# Side-chain requirements for a minibinder against PilZ

An exposed patch of β-strands poses a difficult chemical problem: a binder must shield its nonpolar side chains from water while accommodating the charges and backbone polar groups among them. The site considered here, on the pilus assembly protein PilZ from Sphingomonadaceae, consisted of such strands and their adjoining loops. The starting design was a helical minibinder of 86 residues.

Target sequence: MSIASALGFRSRPDARQGGSRTRVLLQASLLANGRPMRVHLLDLSGSGALGHGDDPPQPGEIVWLVCKGSEILARTAWVRGNRFGLAFDTALPSAKLGPLLSEGRRALEAGGQTPAFA

Starting design: SPEVERLEAEIRRLKEEGQAAYDAGEFDPEERRRFEMLVEFARRNAGKEGNFEDDPELYEIMLRSQRRHLEELLREMRERLAAEQQ

In silico complex, binder last:
Amino acid sequence: MSIASALGFRSRPDARQGGSRTRVLLQASLLANGRPMRVHLLDLSGSGALGHGDDPPQPGEIVWLVCKGSEILARTAWVRGNRFGLAFDTALPSAKLGPLLSEGRRALEAGGQTPAFA
Amino acid sequence: SPEVERLEAEIRRLKEEGQAAYDAGEFDPEERRRFEMLVEFARRNAGKEGNFEDDPELYEIMLRSQRRHLEELLREMRERLAAEQQ
Repeated sequence: MSIASALGFRSRPDARQGGSRTRVLLQASLLANGRPMRVHLLDLSGSGALGHGDDPPQPGEIVWLVCKGSEILARTAWVRGNRFGLAFDTALPSAKLGPLLSEGRRALEAGGQTPAFA
Repeated sequence: SPEVERLEAEIRRLKEEGQAAYDAGEFDPEERRRFEMLVEFARRNAGKEGNFEDDPELYEIMLRSQRRHLEELLREMRERLAAEQQ
């Protein structure tokens, strides 16, 4: 069911900041340490995101997340294998969060599957 | 490019203004944290335009976002200080 989320996301299930997280599928770029990295967002809330990529950032690294015309300053909360958690510097306003959630859910549904990530 | 040079100059000016506010203690705790994050990001990414050779538009997007965040931070600080003078 859930992949080791007890270690990487322990505080996430126990804390509600920026609203509930939503399963999405969004292509994005992560700008860190002077280089762009292609990633996918698998989970998104007003306060953070779950990402996946072949070249994840380092724990604690400050990154700039570029996704669908939104540019979000974040800190890398944890990294485990090809997965990583981002904590946004400032909670996303509804005007930015809503469209990302709508597009991310639509892309996930268009893919014909609901990934079992956790 | 001329647009990138313009953006970089504006970012430098905004960082100087922010540093002066920081040193003078004018930021509240959240503003101070945001400024520290923006400065740390800029320091770690300084001189790295070449890493965006395959995606120069992405580098420009990053600069526009940095400028916007600095402008918003300084505007919010000024509005808060003006309100506190009432």

All structures and effects on binding were computed, and are plausible estimates rather than measurements. Each design was compared with its parent, the best design up to that point. Residues belong to the binder unless assigned to the target.

1. With R44Y+F52I+L58M, binding was predicted to be far poorer. In the parent, loop residue F52 rested on target P36, L58 in helix 3 met target S29, L31 and V66, and R44 in helix 2 only grazed target N33 and G34. The variant could not be placed reliably on the target. Reshaping the nonpolar contacts may have been costly, but no single swap could be blamed.

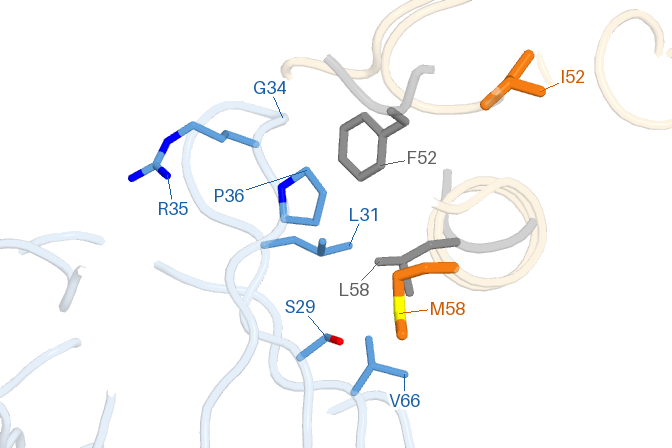
L58M and F52I, with old side chains in gray, new ones in orange, and target S29, L31, G34, R35, P36 and V66 in blue. Only one of the repeated predictions is pictured each time, with dashes for its possible hydrogen bonds; the text counts only contacts that most of the models share.

2. In the M37Y+E40D+N45Q variant, the modelled interaction was greatly weakened. All three positions lay in helix 2, where M37 had touched target I62, L73 and D89, E40 had met target I62, and N45 had hydrogen-bonded to the backbone of target G34. No dependable arrangement emerged, so a poor fit of the bulkier ring, shorter acid or longer amide remained conjecture.

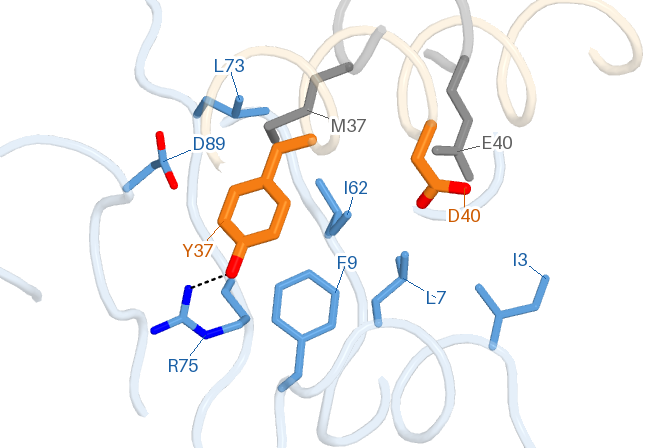
M37Y and E40D, with target residues including I62, L73, R75 and D89.

3. For the F41G variant, predicted binding deteriorated. The phenyl ring had projected from helix 2 onto target L31, I62, V63 and W64, and without it the binder had no well-defined position. This lone swap suggested that covering the hydrophobic patch mattered, although glycine may also have destabilized the helix.

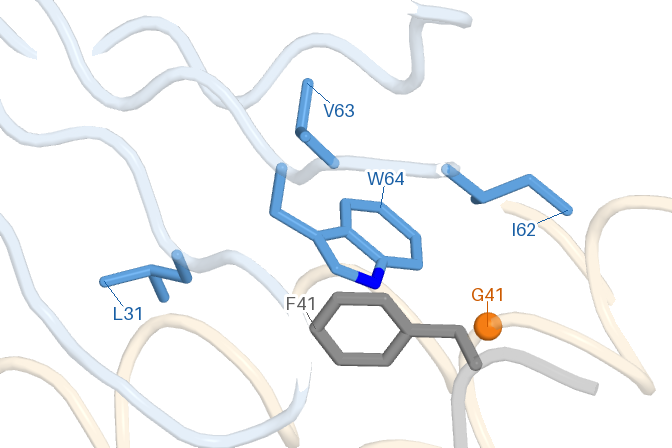
F41G, with target L31, I62, V63 and W64.

4. With E16A+R44N, binding was expected to be better, and this design became the parent. Position 16 in helix 1 had no lasting contact before or after, and N44 skimmed target N33 and G34 much as arginine had. Neighbouring N45, however, gained contact with target N33. A smaller residue at 44 may have let that loop settle closer, or alanine may have steadied helix 1.

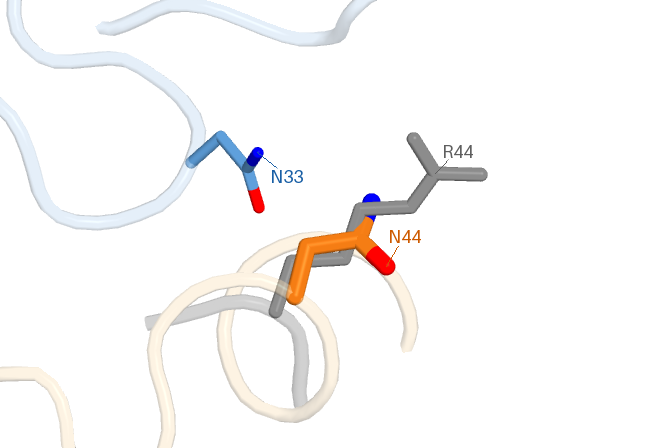
R44N, with target N33.

5. In the M37L+H69L variant, the computed interaction was weakened. M37 had reached target I62, L73, A74 and D89, whereas leucine kept only target I62 and L73. Position 69 in helix 3 stayed against target W64, while N45 lost target N33. Flexible methionine plausibly spanned the strands better than branched leucine, though the swap at 69 may have contributed.

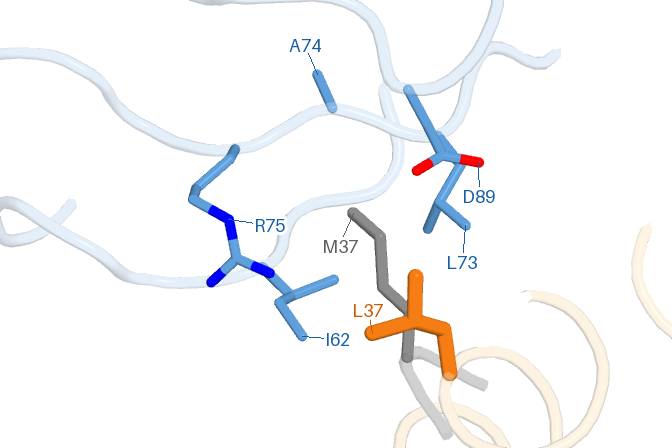
M37L, with target I62, L73, A74, R75 and D89.

6. For the K48Y+N51D+L70M variant, predicted binding deteriorated sharply. In the binder's loop, K48 had hydrogen-bonded to target N33 and N51 to the backbone of target G34; L70 in helix 3 had no regular partner. The new complex was too uncertain to interpret. Aspartate lacks the donor group of asparagine and adds a charge, which may have been unwelcome beside the target backbone, but its effect was not isolated.

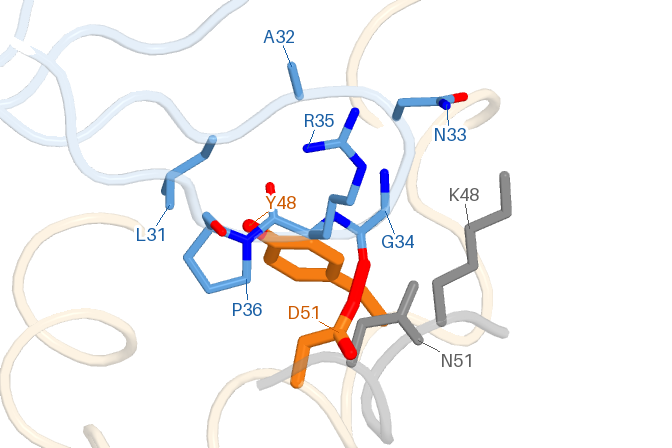
N51D and K48Y, with the target segment from L31 to P36.

7. With H69Y, binding was predicted to be far better, and the swap was carried forward. Histidine had touched only target W64. Tyrosine kept that contact, extended to target L73 and hydrogen-bonded to target D89, while M37 gained contact with target R75. The benefit belonged to this swap alone, probably because the ring covered nonpolar surface while holding a hydroxyl within reach of the acid.

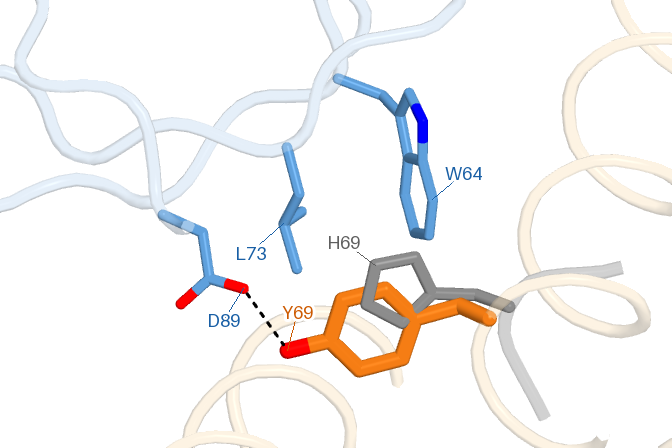
H69Y, with target W64, L73 and D89.

8. In the F41V+N45Y+L58I variant, the modelled interaction was severely weakened. V41 retained target I62 and W64 but no longer reached target V63 or L73. Y45 hydrogen-bonded to the target backbone at L31 and A32 instead of G34, and position 58 shifted from target P36 to L31. M37 also lost target A74 and R75, and the salt bridge from E40 to target R75 broke, suggesting that helix 2 sat less well as a whole.

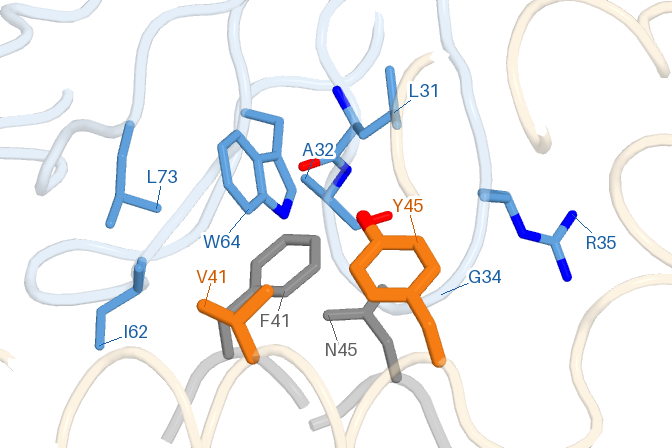
N45Y and F41V, with target L31, A32, G34, R35, I62, W64 and L73.

9. For the E40A+N45E variant, computed binding declined. Alanine could not form the salt bridge to target R75 and scarcely reached target I62. E45 kept a hydrogen bond to the backbone of target G34 but lost the close fit of asparagine against target N33 and G34. Either the missing ion pair or the looser loop contact could have accounted for the result.

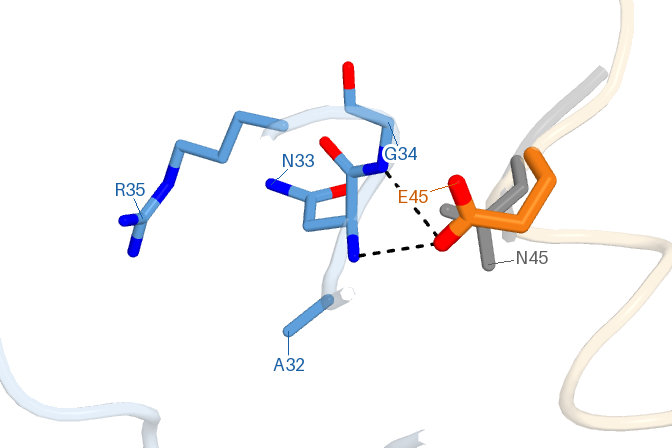
N45E, with target A32, N33, G34 and R35.

10. With R33L+N51F, binding was expected to be much poorer. R33 in helix 2 had held target D89 through both a salt bridge and a backbone hydrogen bond, whereas leucine found no stable partner. F51 lay against target G34 and R35 without the former hydrogen bond. Loss of the charge pairing was a plausible cause, as was added bulk in the loop.

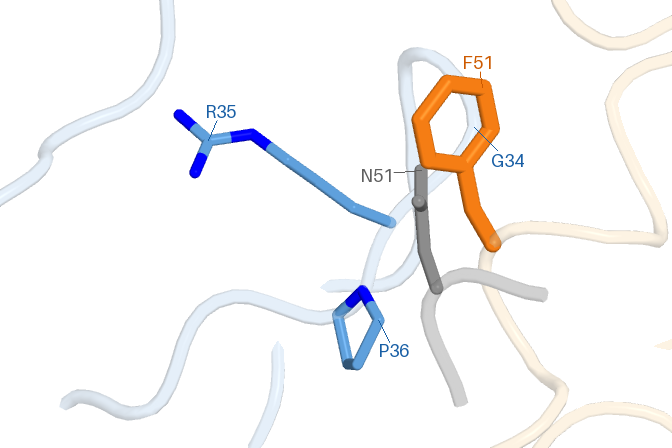
N51F, with target G34, R35 and P36.

11. In the R34Q+F41I+N44V variant, the predicted interaction was greatly weakened. Of these helix 2 residues, R34 had only brushed target D89 and T90, and N44 target N33 and G34, while F41 had covered target I62, V63, W64 and L73. The variant had no convincing binding geometry. Removal of the ring was the likeliest explanation, in keeping with designs 3 and 8, although β-branched residues also tend to suit helices poorly.

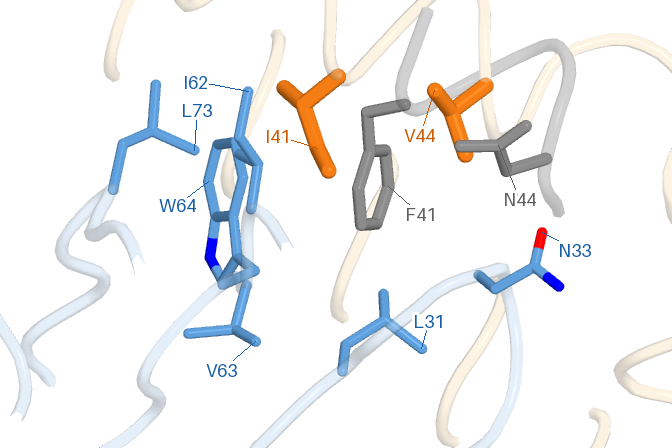
F41I and N44V, with target L31, N33, I62, V63, W64 and L73.

12. For the F52D+S65R+Y69V variant, modelled binding deteriorated steeply. F52 had contacted target L31, G34 and P36, S65 in helix 3 had sat against target W64 and E71, and Y69 had linked target W64, L73 and D89. The new contacts could not be assigned with confidence. Giving up both aromatic rings and the tyrosine hydroxyl probably removed much of the fit, and arginine may have been too large at 65.

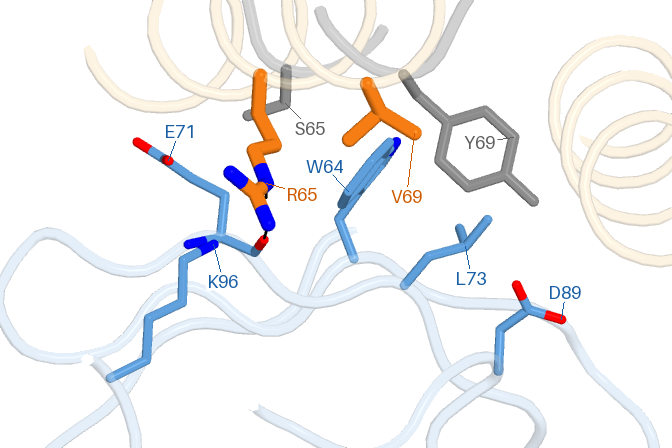
S65R and Y69V, with target W64, E71, L73, D89 and K96.

13. With A46L+N51G+Q66I, binding was predicted to be better, and all three swaps entered the parent. Loop residue 46 remained clear of the target, and I66 in helix 3 met target W64 as glutamine had. G51 gave up the hydrogen bond to target G34, and K48 its bond to target N33, but N45 gained contact with target A32 and D55 with target P36. Glycine may have let the loop rearrange, and isoleucine may have suited the indole ring better; their contributions were not separated.

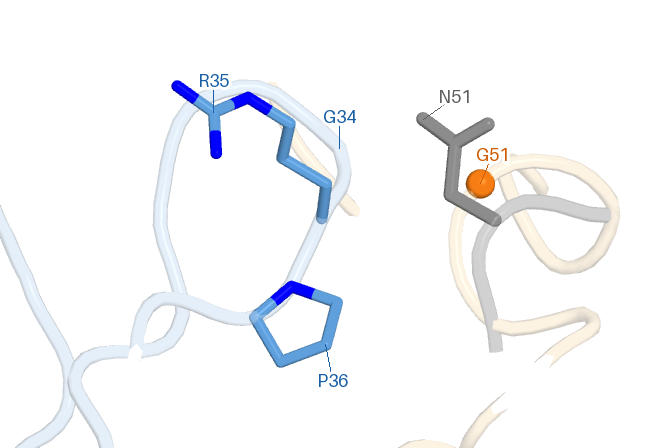
N51G, with target G34, R35 and P36.

14. In the S65I+Y69H variant, the computed interaction was much weakened. I65 still met target W64 and E71. Histidine stayed on target W64 but lost target L73 and D89, hydrogen-bonding to target E71 instead. R34, L38 and F41 gained contacts, while N45 and K48 loosened their hold around target G34. The result agreed with the advantage of tyrosine in design 7, although bulk at 65 may have added to the loss.

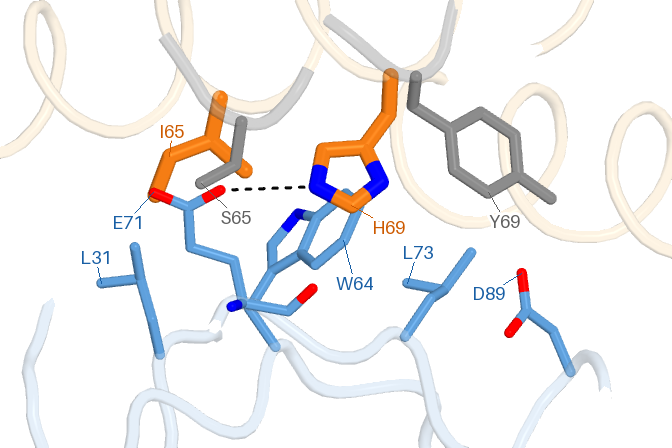
Y69H and S65I, with target L31, W64, E71, L73 and D89.

15. For the F52W+S65L+Y69W variant, predicted binding deteriorated. L65 and W69 preserved the parent's contacts, including the hydrogen bond to target D89, and W52 spread along target L31 to R35 while leaving target P36. E30 gained a hydrogen bond to target T90, R34 a salt bridge to target D89, and L38 contact with target L73. However, N45 lost target A32 and its bond to target G34, which K48 also left. The larger side chains may have displaced the binder from this loop, outweighing the gains.

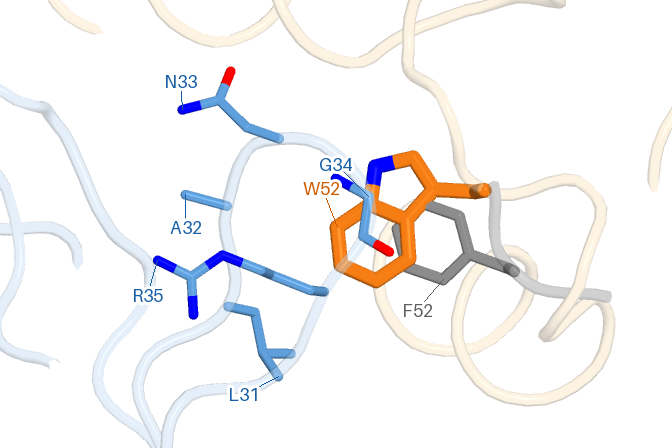
F52W, with the old binder laid onto the new pose and target L31, A32, N33, G34 and R35 drawn.

16. With R34K+F52H, binding was expected to be poorer. Position 34 remained at the fringe of target D89 and T90. F52 had lain along target G34, R35 and P36, whereas histidine only grazed target G34. L58 gained target S29 and V66, but N45 lost target A32 and K48 lost target G34. The smaller, more polar ring seemed the likelier cause, since it covered the target loop less well.

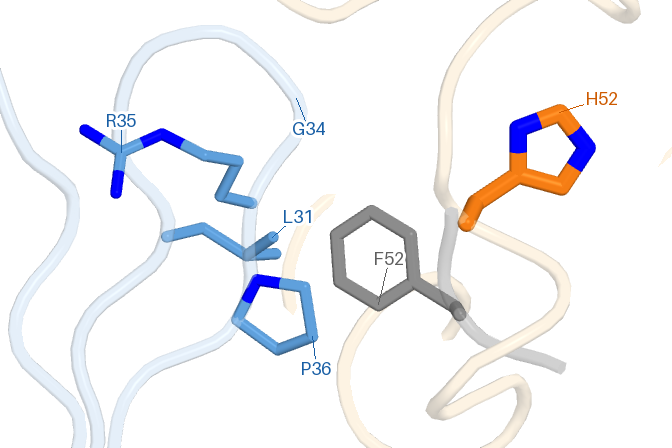
F52H, with target L31, G34, R35 and P36.

17. In the N45Q+G51N+L58E variant, the modelled interaction was greatly weakened. Q45 kept the contact with target A32 and the backbone hydrogen bonds to target N33 and G34, while N51 settled against target G34. E58 retained target L31 but lost target P36. These modest changes did not explain so large a decline, although placing a carboxylate against nonpolar surface may have carried a desolvation cost.

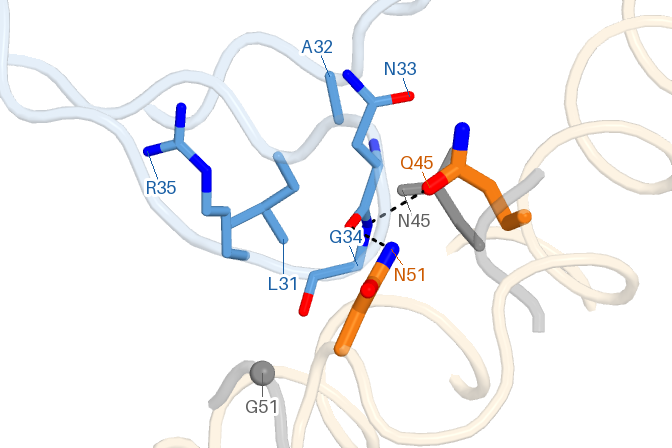
N45Q and G51N, with target L31, A32, N33, G34 and R35.

18. For the K48H+I61L variant, predicted binding persisted essentially unchanged, and the parent was retained. H48 touched target G34 as lysine had, and L61 in helix 3 reproduced the contacts of isoleucine with target V66 and E71. Both positions appeared to tolerate these replacements, which covered the same surface.

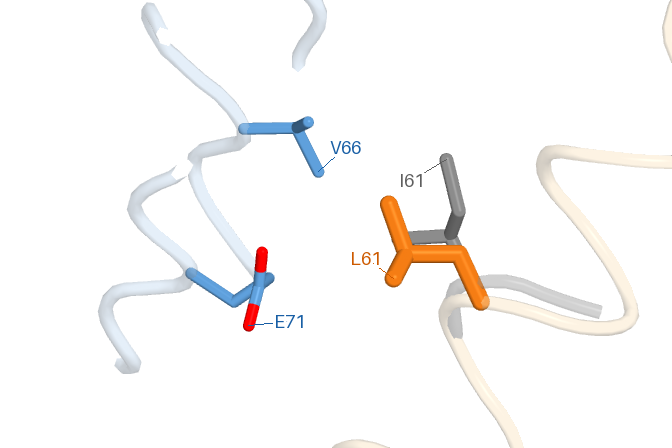
I61L, with target V66 and E71.

The best design overall was design 13, which carried E16A+R44N+A46L+N51G+Q66I+H69Y relative to the start. It was predicted to bind far better than the starting design, and its interface was modelled with confidence.

Final design: SPEVERLEAEIRRLKAEGQAAYDAGEFDPEERRRFEMLVEFARNNLGKEGGFEDDPELYEIMLRSIRRYLEELLREMRERLAAEQQ

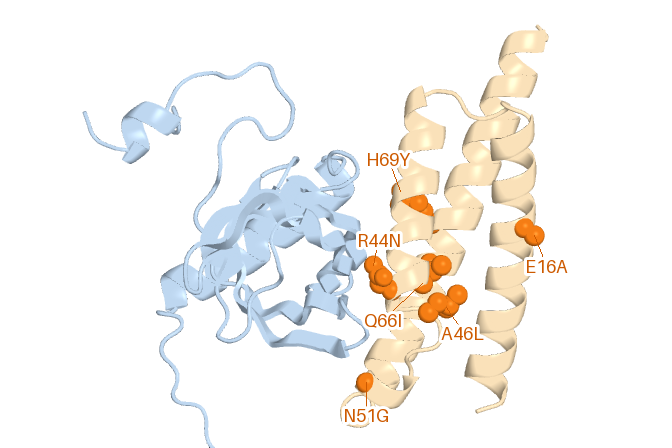
The whole final complex, with the target in pale blue, the binder in pale orange, and side chains that differ from the start as orange spheres.

The predictions favored a binder that covered the hydrophobic strand surface around target L31, I62, W64 and L73. The clearest evidence, from single swaps, supported phenylalanine at 41 and tyrosine at 69, the latter combining ring contact with a hydrogen bond to target D89. Flexible M37 and nonpolar L38, L58, I61, M62 and I66 completed the cover, with a small serine at 65. Complementary charges lined the rim, pairing R33 with target D89, E40 with target R75, and R68 with target E71. L38, M62 and R68 were never varied, so their roles rested on contacts alone.

Along target A32 to P36, the predictions favored a short amide at 45 to bond with the backbone, phenylalanine at 52, and possibly glycine at 51. They disfavored removing the ring at 41 and, on the weaker evidence of combined swaps, replacing Y69 or F52, enlarging 65, charging 58 or removing the salt bridges at 33 and 40. Additional contacts were not enough in themselves: the favored binder engaged the target's strands without giving up its fit against the adjoining loop.